# Minibinder mutations against a DUF1922 domain-containing protein

The target is a DUF1922 domain-containing protein from a Candidatus Bathyarchaeota archaeon.

Target sequence: MKKGKGFRKRGLNVTITHIVRCIRCGELLLAKNEQETRTCPYCGNRILIEKTQKVASAQSAYEASVLLRKMKEETAARKNLTADRGS

Starting binder sequence: SARDVIIDVFSEVLDQNKVDNVQDLIKQIRKAVANAKGKKDLKRRLKRIMRKALVENGKMDPQQQDDDSDAGFPQEVRDATAAVDYNMGN

Folding the sequences together gives this model.
Amino acid sequence: MKKGKGFRKRGLNVTITHIVRCIRCGELLLAKNEQETRTCPYCGNRILIEKTQKVASAQSAYEASVLLRKMKEETAARKNLTADRGS
Amino acid sequence: SARDVIIDVFSEVLDQNKVDNVQDLIKQIRKAVANAKGKKDLKRRLKRIMRKALVENGKMDPQQQDDDSDAGFPQEVRDATAAVDYNMGN
Repeated sequence: MKKGKGFRKRGLNVTITHIVRCIRCGELLLAKNEQETRTCPYCGNRILIEKTQKVASAQSAYEASVLLRKMKEETAARKNLTADRGS
Repeated sequence: SARDVIIDVFSEVLDQNKVDNVQDLIKQIRKAVANAKGKKDLKRRLKRIMRKALVENGKMDPQQQDDDSDAGFPQEVRDATAAVDYNMGN
């Protein structure tokens, strides 16, 4: 009997999570493909997911959050990176 | 920032579950992220917020009152909680 493998996962990996841009404030945020709207956690704007710019996608919310963090850090780091990162 | 990602992940779960008044809950999530004293404390505070919101919206069983337990939480909350470990790994 083969238990403990493939069954402890969240079942299927069919949920696509997008990284989208809020048109109001320009911040990148997560939105699942199956949802119609998302509340922007930065400015409070109600976002219609169907109409958003999909910048990237991943097969899970976890993977999308990893990618999102990298994208936000790269944007911020470009302003402060030249001197400190050389070490 | 890592904190912005955590707020994003948990607020997305609220929208997925069609919870009312998501903006107010986002404020509570943001406060928890700002005030938490480490990953374990943050997860506990976030689970408390999510439990109350999901119970009030009929998405979770009200019998669970222990914020230290994962029992009774939907998988998307458990997944969001795991993202805390990754995003606070720095």

Every structure and binding outcome here comes from computation, and none from experiment.

## Asp8Tyr and Gln23Met

The starting design is the first template, the running best against which each mutant is judged. Binder Asp8, in helix 1, forms a salt bridge with target Arg38 and hydrogen-bonds to the target's Leu30 backbone. Gln23, in helix 2, hydrogen-bonds to the backbone of target Gly44.

For Asp8Tyr with Gln23Met, the predicted verdict is strongly unfavorable. The mutant cannot be placed reliably on the target. Losing the aspartate's charge is a plausible cause, but the two mutations cannot be separated.

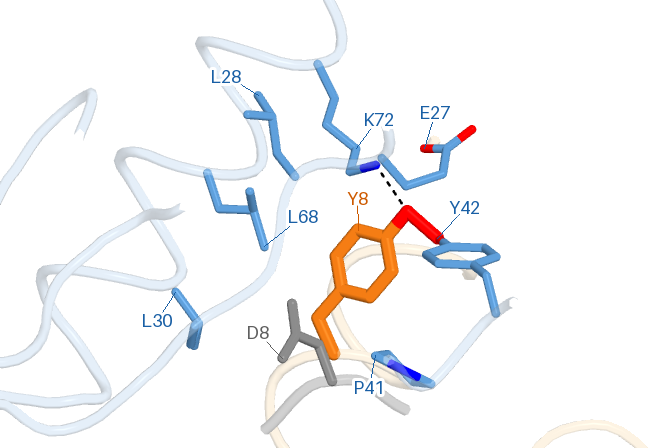
Asp8Tyr near target Leu30, Pro41 and Tyr42, with the old side chain gray, the new one orange and target residues blue. Each close-up shows one of several predicted models, with close polar atoms joined by dashes; some don't hold up in repeat predictions, and the text doesn't count them.

## Asp15Glu, Ile26Val, Arg30Tyr and Glu76Lys

Binder Asp15 pairs with target Arg38 and hydrogen-bonds to the target's Thr39 backbone. In helix 2, Ile26 rests on target Thr39 and Pro41, and Arg30 bonds to that proline's backbone. Glu76, in helix 4, grazes target Lys32.

Predicted binding after these mutations is much weaker. Again no dependable binding pose emerges, so the contacts cannot show which mutation is responsible.

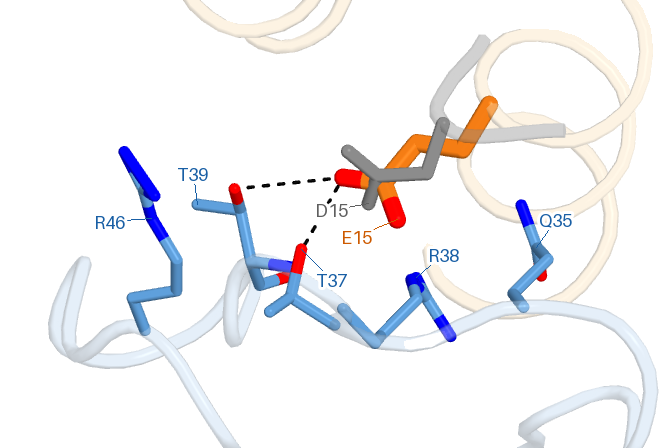
Asp15Glu near target Thr37, Arg38 and Thr39.

## Ala2Gly, Ile7Leu, Asp8Leu and Gln16Thr

Binder Ala2 and Ile7 only brush target Arg69 and Pro41, respectively. Asp8 holds target Arg38 and Leu30, and Gln16 hydrogen-bonds to target Lys32.

When you put these mutations into the binder, predicted affinity falls. Leu8 lies against target Leu29, Pro41, Tyr42 and Leu68 but makes none of the aspartate's polar bonds. Leu7 loses touch with the target, and Thr16 meets target Lys32 without a hydrogen bond. New salt bridges elsewhere apparently fail to compensate.

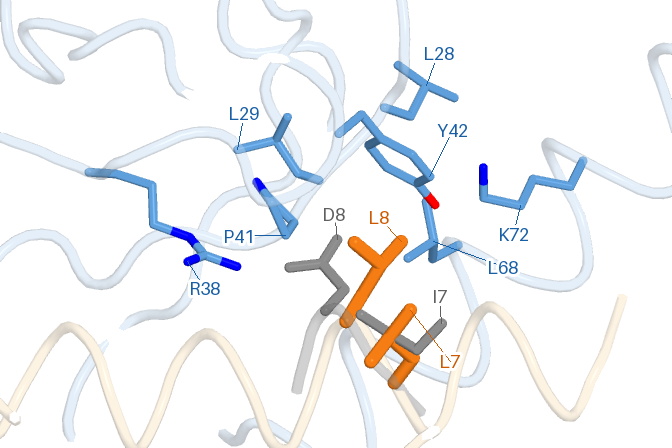
Asp8Leu and Ile7Leu near target Leu29, Arg38, Pro41 and Tyr42.

## Asp8Leu

Here binder Asp8, the partner of target Arg38 and the Leu30 backbone, changes alone.

Looking at Asp8Leu, the computed verdict is unfavorable. Leucine touches target Pro41, Tyr42 and Leu68, but the salt bridge and hydrogen bonds are gone. Despite its hydrophobic neighbors, this site seems to need a carboxylate to satisfy the target's arginine and backbone.

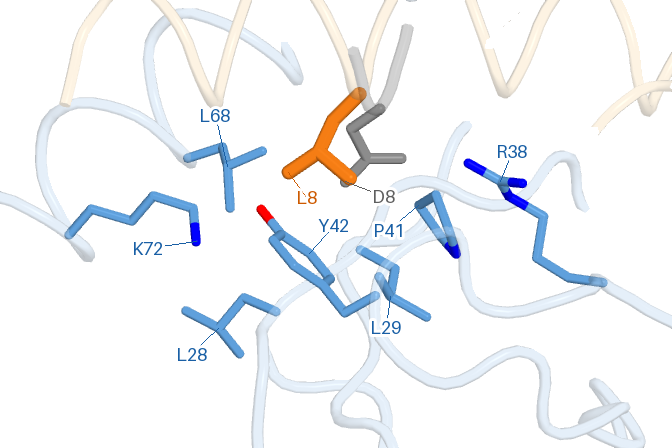
Asp8Leu among target Arg38, Pro41, Tyr42 and Leu68.

## Asp4Leu

Binder Asp4, near the start of helix 1, leans on target Tyr42.

Modelled binding after Asp4Leu is about the same, and the template keeps its aspartate. Leucine meets the same tyrosine, which suggests that this contact depends little on charge.

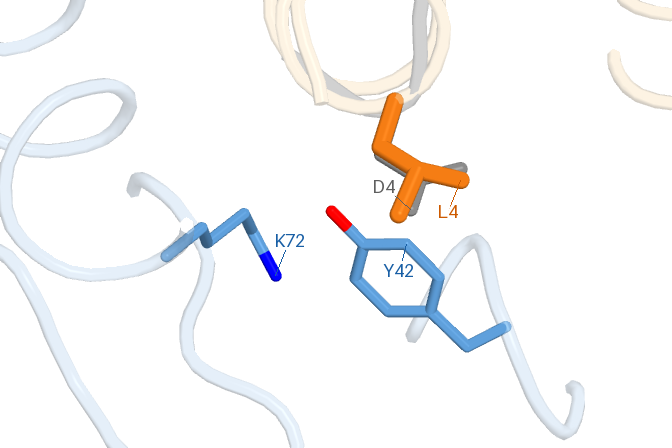
Asp4Leu beside target Tyr42 and Lys72.

## Glu12Phe

Binder Glu12, midway along helix 1, lies against target Leu30, Lys32 and Arg38 without forming a salt bridge.

With Glu12Phe in the binder, predicted affinity rises, and this mutant becomes the template. The ring keeps those neighbors and adds target Thr17 and Ala31, while binder Asp79 and Ala82 settle against target Tyr62. A broad nonpolar side chain probably covers this strand surface better than an unpaired carboxylate.

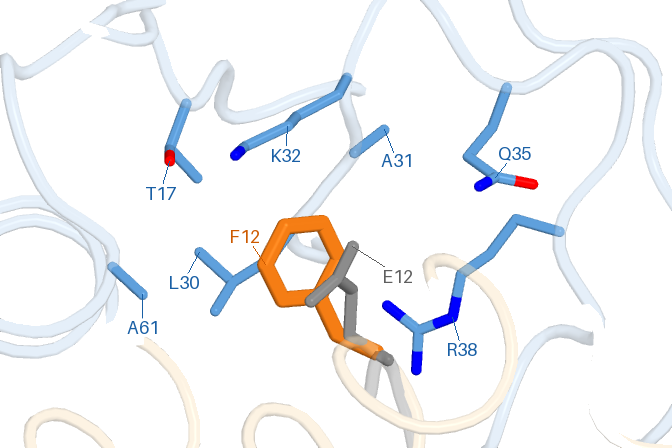
Glu12Phe among target Thr17, Leu30, Ala31, Lys32 and Arg38.

## Val5Glu and Gln16Leu

Binder Val5 sits against Ser65, Leu68 and Arg69 on the target's helix. Gln16, further along helix 1, touches target Lys32.

For Val5Glu with Gln16Leu, the predicted verdict is favorable, and both enter the template. Glu5 stays on target Leu68 and forms a salt bridge with target Lys72. Leu16 spreads across the target's Lys32, Glu34 and Gln35 loop. The charge pairing, the wider coverage or both could explain the gain.

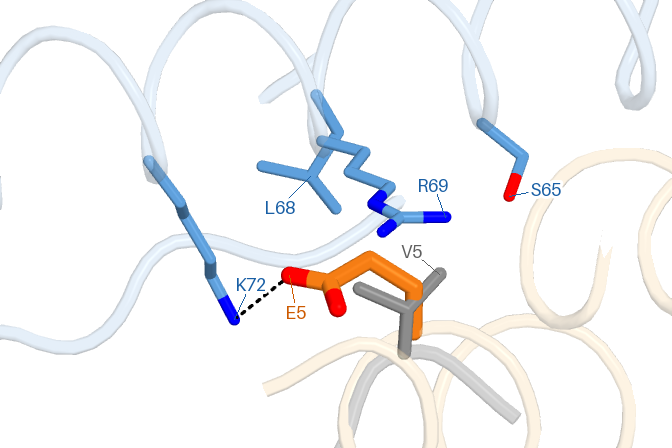
Val5Glu near target Ser65, Leu68, Arg69 and Lys72.

## Arg78Ser and Ala83Met

In binder helix 4, Arg78 has no lasting contact with the target, and Ala83 just reaches target Tyr62 and Ser65.

Binding after this pair is predicted to be much weaker. Ser78 also stays clear, while Met83 presses on both target residues. Binder Ala82 loses target Tyr62, and Glu5 loses its salt bridge to target Lys72. Methionine may wedge the helices apart, though an effect of Arg78Ser cannot be excluded.

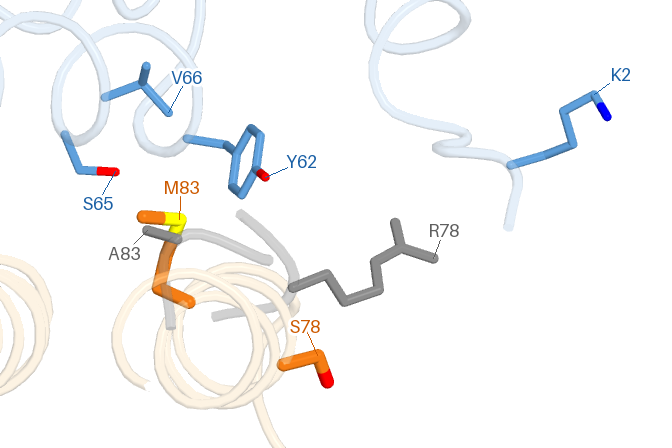
Ala83Met and Arg78Ser, with target Tyr62, Ser65 and Val66.

## Glu76Asn and Tyr86Phe

In this template, binder Glu76 forms a salt bridge with target Lys32. Tyr86, near the end of helix 4, rests on target Val66 and Arg69.

When both mutations go in, computed affinity falls sharply. Asn76 drops the salt bridge. Phe86 keeps the tyrosine's neighbors and adds target Tyr62, which binder Asp79 loses. The missing charge or the missing hydroxyl could be responsible.

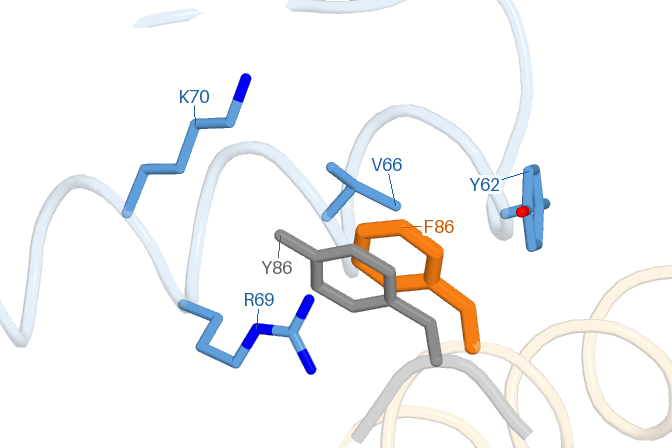
Tyr86Phe near target Tyr62, Val66 and Arg69.

## Tyr86Ile

Binder Tyr86, lying over target Val66 and Arg69, now changes alone.

The predicted verdict on Tyr86Ile is strongly unfavorable. Isoleucine touches target Tyr62 and Val66 but trades the packing against target Arg69 for a backbone hydrogen bond. Binder Glu5 also loses its salt bridge to target Lys72. Hydrophobicity alone seems insufficient here, and tyrosine's particular shape may matter.

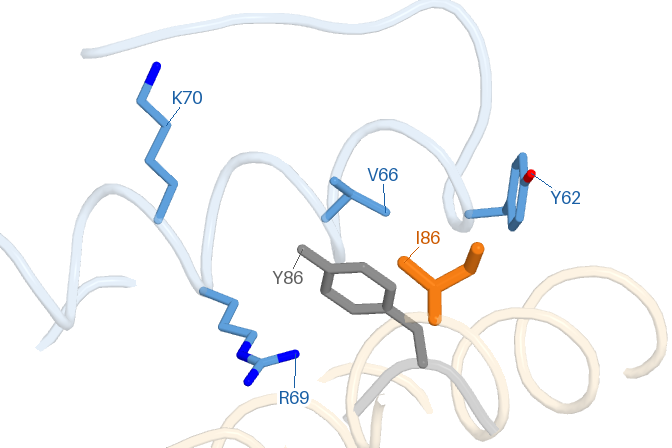
Tyr86Ile near target Tyr62, Val66 and Arg69.

## Asn87Phe

Binder Asn87, in helix 4, engages target Arg69 only through a backbone hydrogen bond.

Predicted binding after Asn87Phe is stronger, and the mutation joins the template. The ring lies against target Ser65 and Arg69. Aromatic rings sit well along arginine side chains, and this packing probably outweighs the hydrogen bond it replaces.

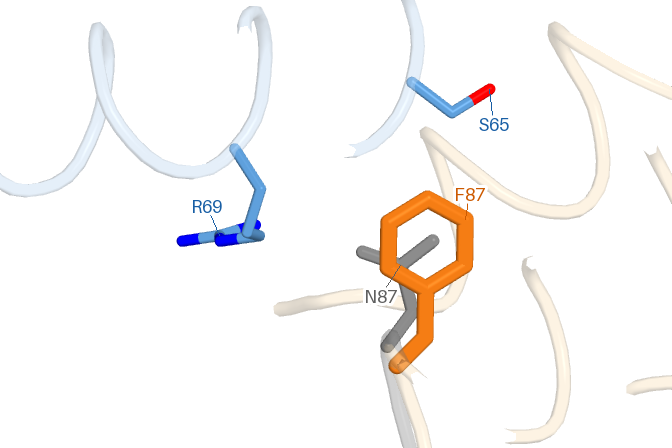
Asn87Phe beside target Ser65 and Arg69.

## Asp79Asn and Ala83Asn

Binder Asp79 sits against Ala61 and Tyr62 at the start of the target's helix. Ala83 lightly contacts target Tyr62 and Ser65.

With both asparagines in the binder, expected affinity falls steeply. Asn79 leaves the target, Asn83 touches target Tyr62 and hydrogen-bonds to target Ser65, and binder Glu5 loses its salt bridge to target Lys72. An aspartate may suit the partial positive charge at the start of a helix, or position 83 may again be crowded.

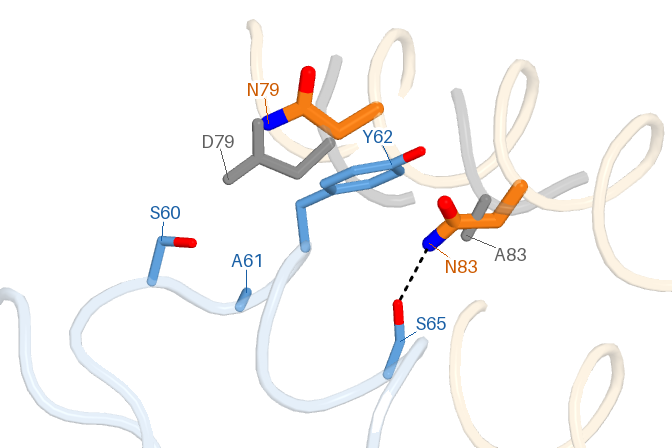
Ala83Asn and Asp79Asn near target Ala61, Tyr62 and Ser65.

## Val9Ala

Binder Val9, in helix 1, contacts target Leu30.

Looking at Val9Ala, the predicted verdict is neutral, so the template is unchanged. Alanine only skims target Leu30 and Ser65, while binder Asp79 gains hydrogen bonds to the backbone of target Ala61 and Tyr62. The valine may contribute little, or the losses and gains may cancel.

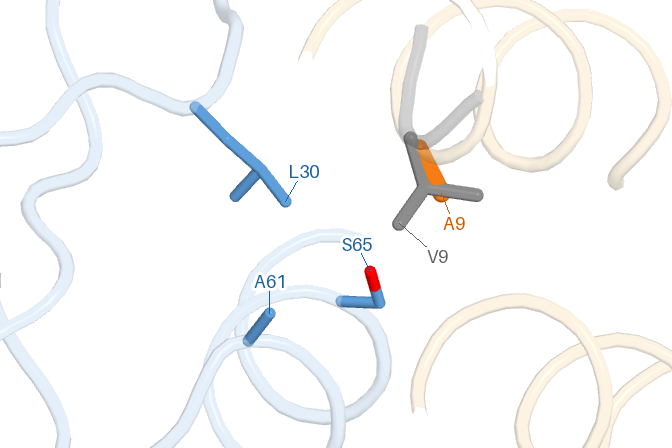
Val9Ala near target Leu30, Ala61 and Ser65.

## Ser11Gln

Binder Ser11, in helix 1, hydrogen-bonds to target Arg38.

Computed binding after Ser11Gln is much weaker. Glutamine lies against target Pro41 and makes no bond to the arginine. The start of helix 1 also loses contacts with target Tyr42, Arg69 and Lys72. The longer side chain probably overshoots a partner that serine's short hydroxyl reaches well.

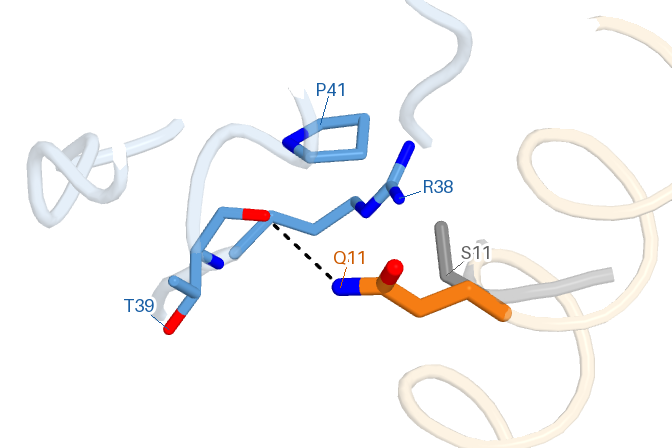
Ser11Gln near target Arg38, Thr39 and Pro41.

## Thr81Leu

Binder Thr81, in helix 4, does not consistently touch the target.

When you put Thr81Leu into the binder, predicted affinity holds, and the template keeps threonine. Leucine is likewise off the interface, which probably explains the lack of effect.

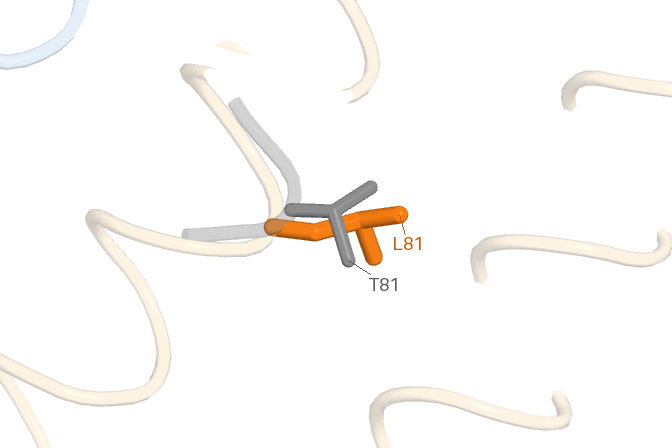
Thr81Leu, with no target residue close enough to draw.

## Glu5Asp, Asp8Gln, Ser11Gln and Leu16Arg

Binder Glu5 now forms salt bridges with target Arg69 and Lys72. Asp8 and Ser11 both hold target Arg38, and Leu16 covers target Lys32, Glu34 and Gln35.

For this set, the modelled verdict is strongly unfavorable. Asp5 keeps the salt bridges. Gln8 hydrogen-bonds to the target's Leu28 and Leu30 backbone and to its Tyr42, but neither glutamine holds target Arg38. Arg16 pairs with target Glu34 while bringing a like charge close to target Lys32. Ser11Gln was costly alone and could account for the drop, so the others' share is uncertain.

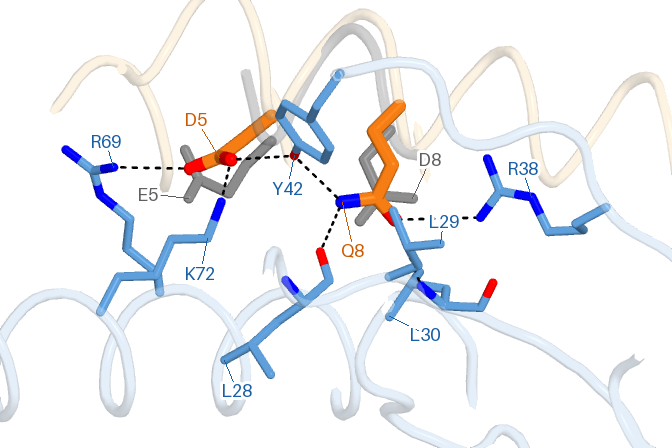
Asp8Gln and Glu5Asp near target Leu30, Arg38, Tyr42, Arg69 and Lys72.

## Tyr86Glu

Binder Tyr86 still lies across target Val66 and Arg69.

Predicted binding after Tyr86Glu is far weaker. Glutamate hydrogen-bonds to target Tyr62 but leaves target Val66, and it engages target Arg69 only through a backbone bond. Binder Glu5 loses its salt bridge to that arginine. Tyrosine's fit to this surface seems to matter more than a complementary charge.

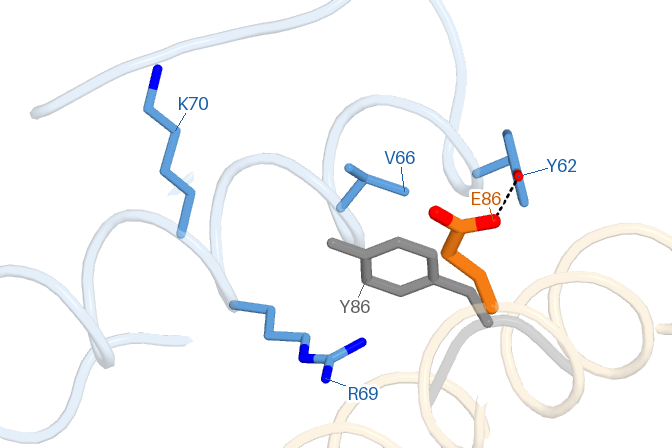
Tyr86Glu near target Tyr62, Val66, Arg69 and Lys70.

## Val9Ala, Asp20Lys, Lys31Asp and Thr81Leu

Binder Val9 touches target Leu30. Asp20 in a loop, Lys31 in helix 2 and Thr81 in helix 4 are all off the interface.

With these mutations in the binder, predicted affinity rises, and all four enter the template. Ala9 grazes target Ser65, and the other three remain out of contact. Binder Asp79 gains hydrogen bonds to the backbone of target Ala61 and Tyr62, as it did with Val9Ala alone. Since Val9Ala and Thr81Leu were each neutral, the charge reversals or the combination may be responsible, but the contacts do not explain the gain.

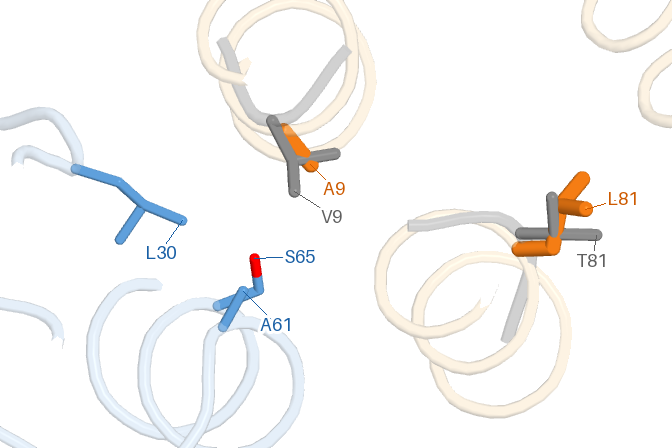
Val9Ala and Thr81Leu, with target Leu30, Ala61 and Ser65.

## Ile26Phe

Binder Ile26, in helix 2, rests on target Pro41.

The computed verdict on Ile26Phe is neutral, and isoleucine stays. The ring keeps the proline and adds target Thr39, suggesting that this site accepts extra bulk without rewarding it.

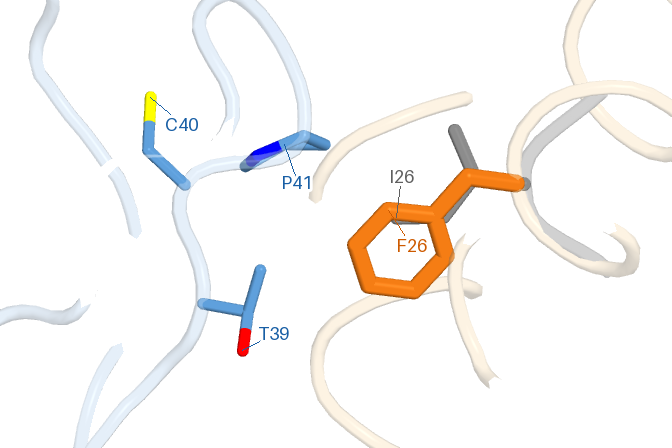
Ile26Phe near target Thr39, Cys40 and Pro41.

## What the predictions favor against this target

The best design carries Val5Glu, Val9Ala, Glu12Phe, Gln16Leu, Asp20Lys, Lys31Asp, Thr81Leu and Asn87Phe. Its interface is modelled with confidence, and it is predicted to bind far better than the starting design.

Final binder sequence: SARDEIIDAFSFVLDLNKVKNVQDLIKQIRDAVANAKGKKDLKRRLKRIMRKALVENGKMDPQQQDDDSDAGFPQEVRDALAAVDYFMGN

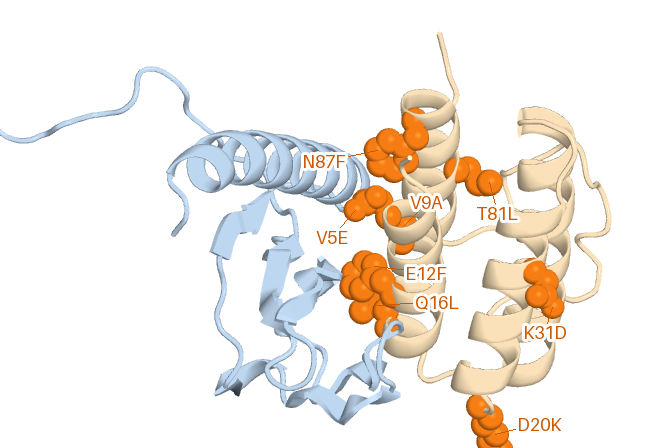
The final complex, with the target pale blue, the binder pale orange and side chains that differ from the start as orange spheres.

On binder helix 1, the predictions favor short polar side chains around target Arg38: Asp8, Ser11 and, on less direct evidence, Asp15. Beside them, an aromatic ring at position 12 suits the target's Thr17 and Leu30 surface. An acid at position 5, facing target Arg69 and Lys72, and a leucine at 16, over the target's Lys32 loop, are favored as a pair.

On binder helix 4, they favor Tyr86 and Phe87 against the target helix from Tyr62 to Arg69. Glu76, Asp79 and a small residue at 83 are worth keeping, although each changed only alongside another mutation. Binder positions 4, 9, 26 and 81 tolerate the single replacements tried.

The predictions argue against removing the charge at binder position 8, lengthening Ser11 or replacing Tyr86, even when the replacement makes new contacts of its own.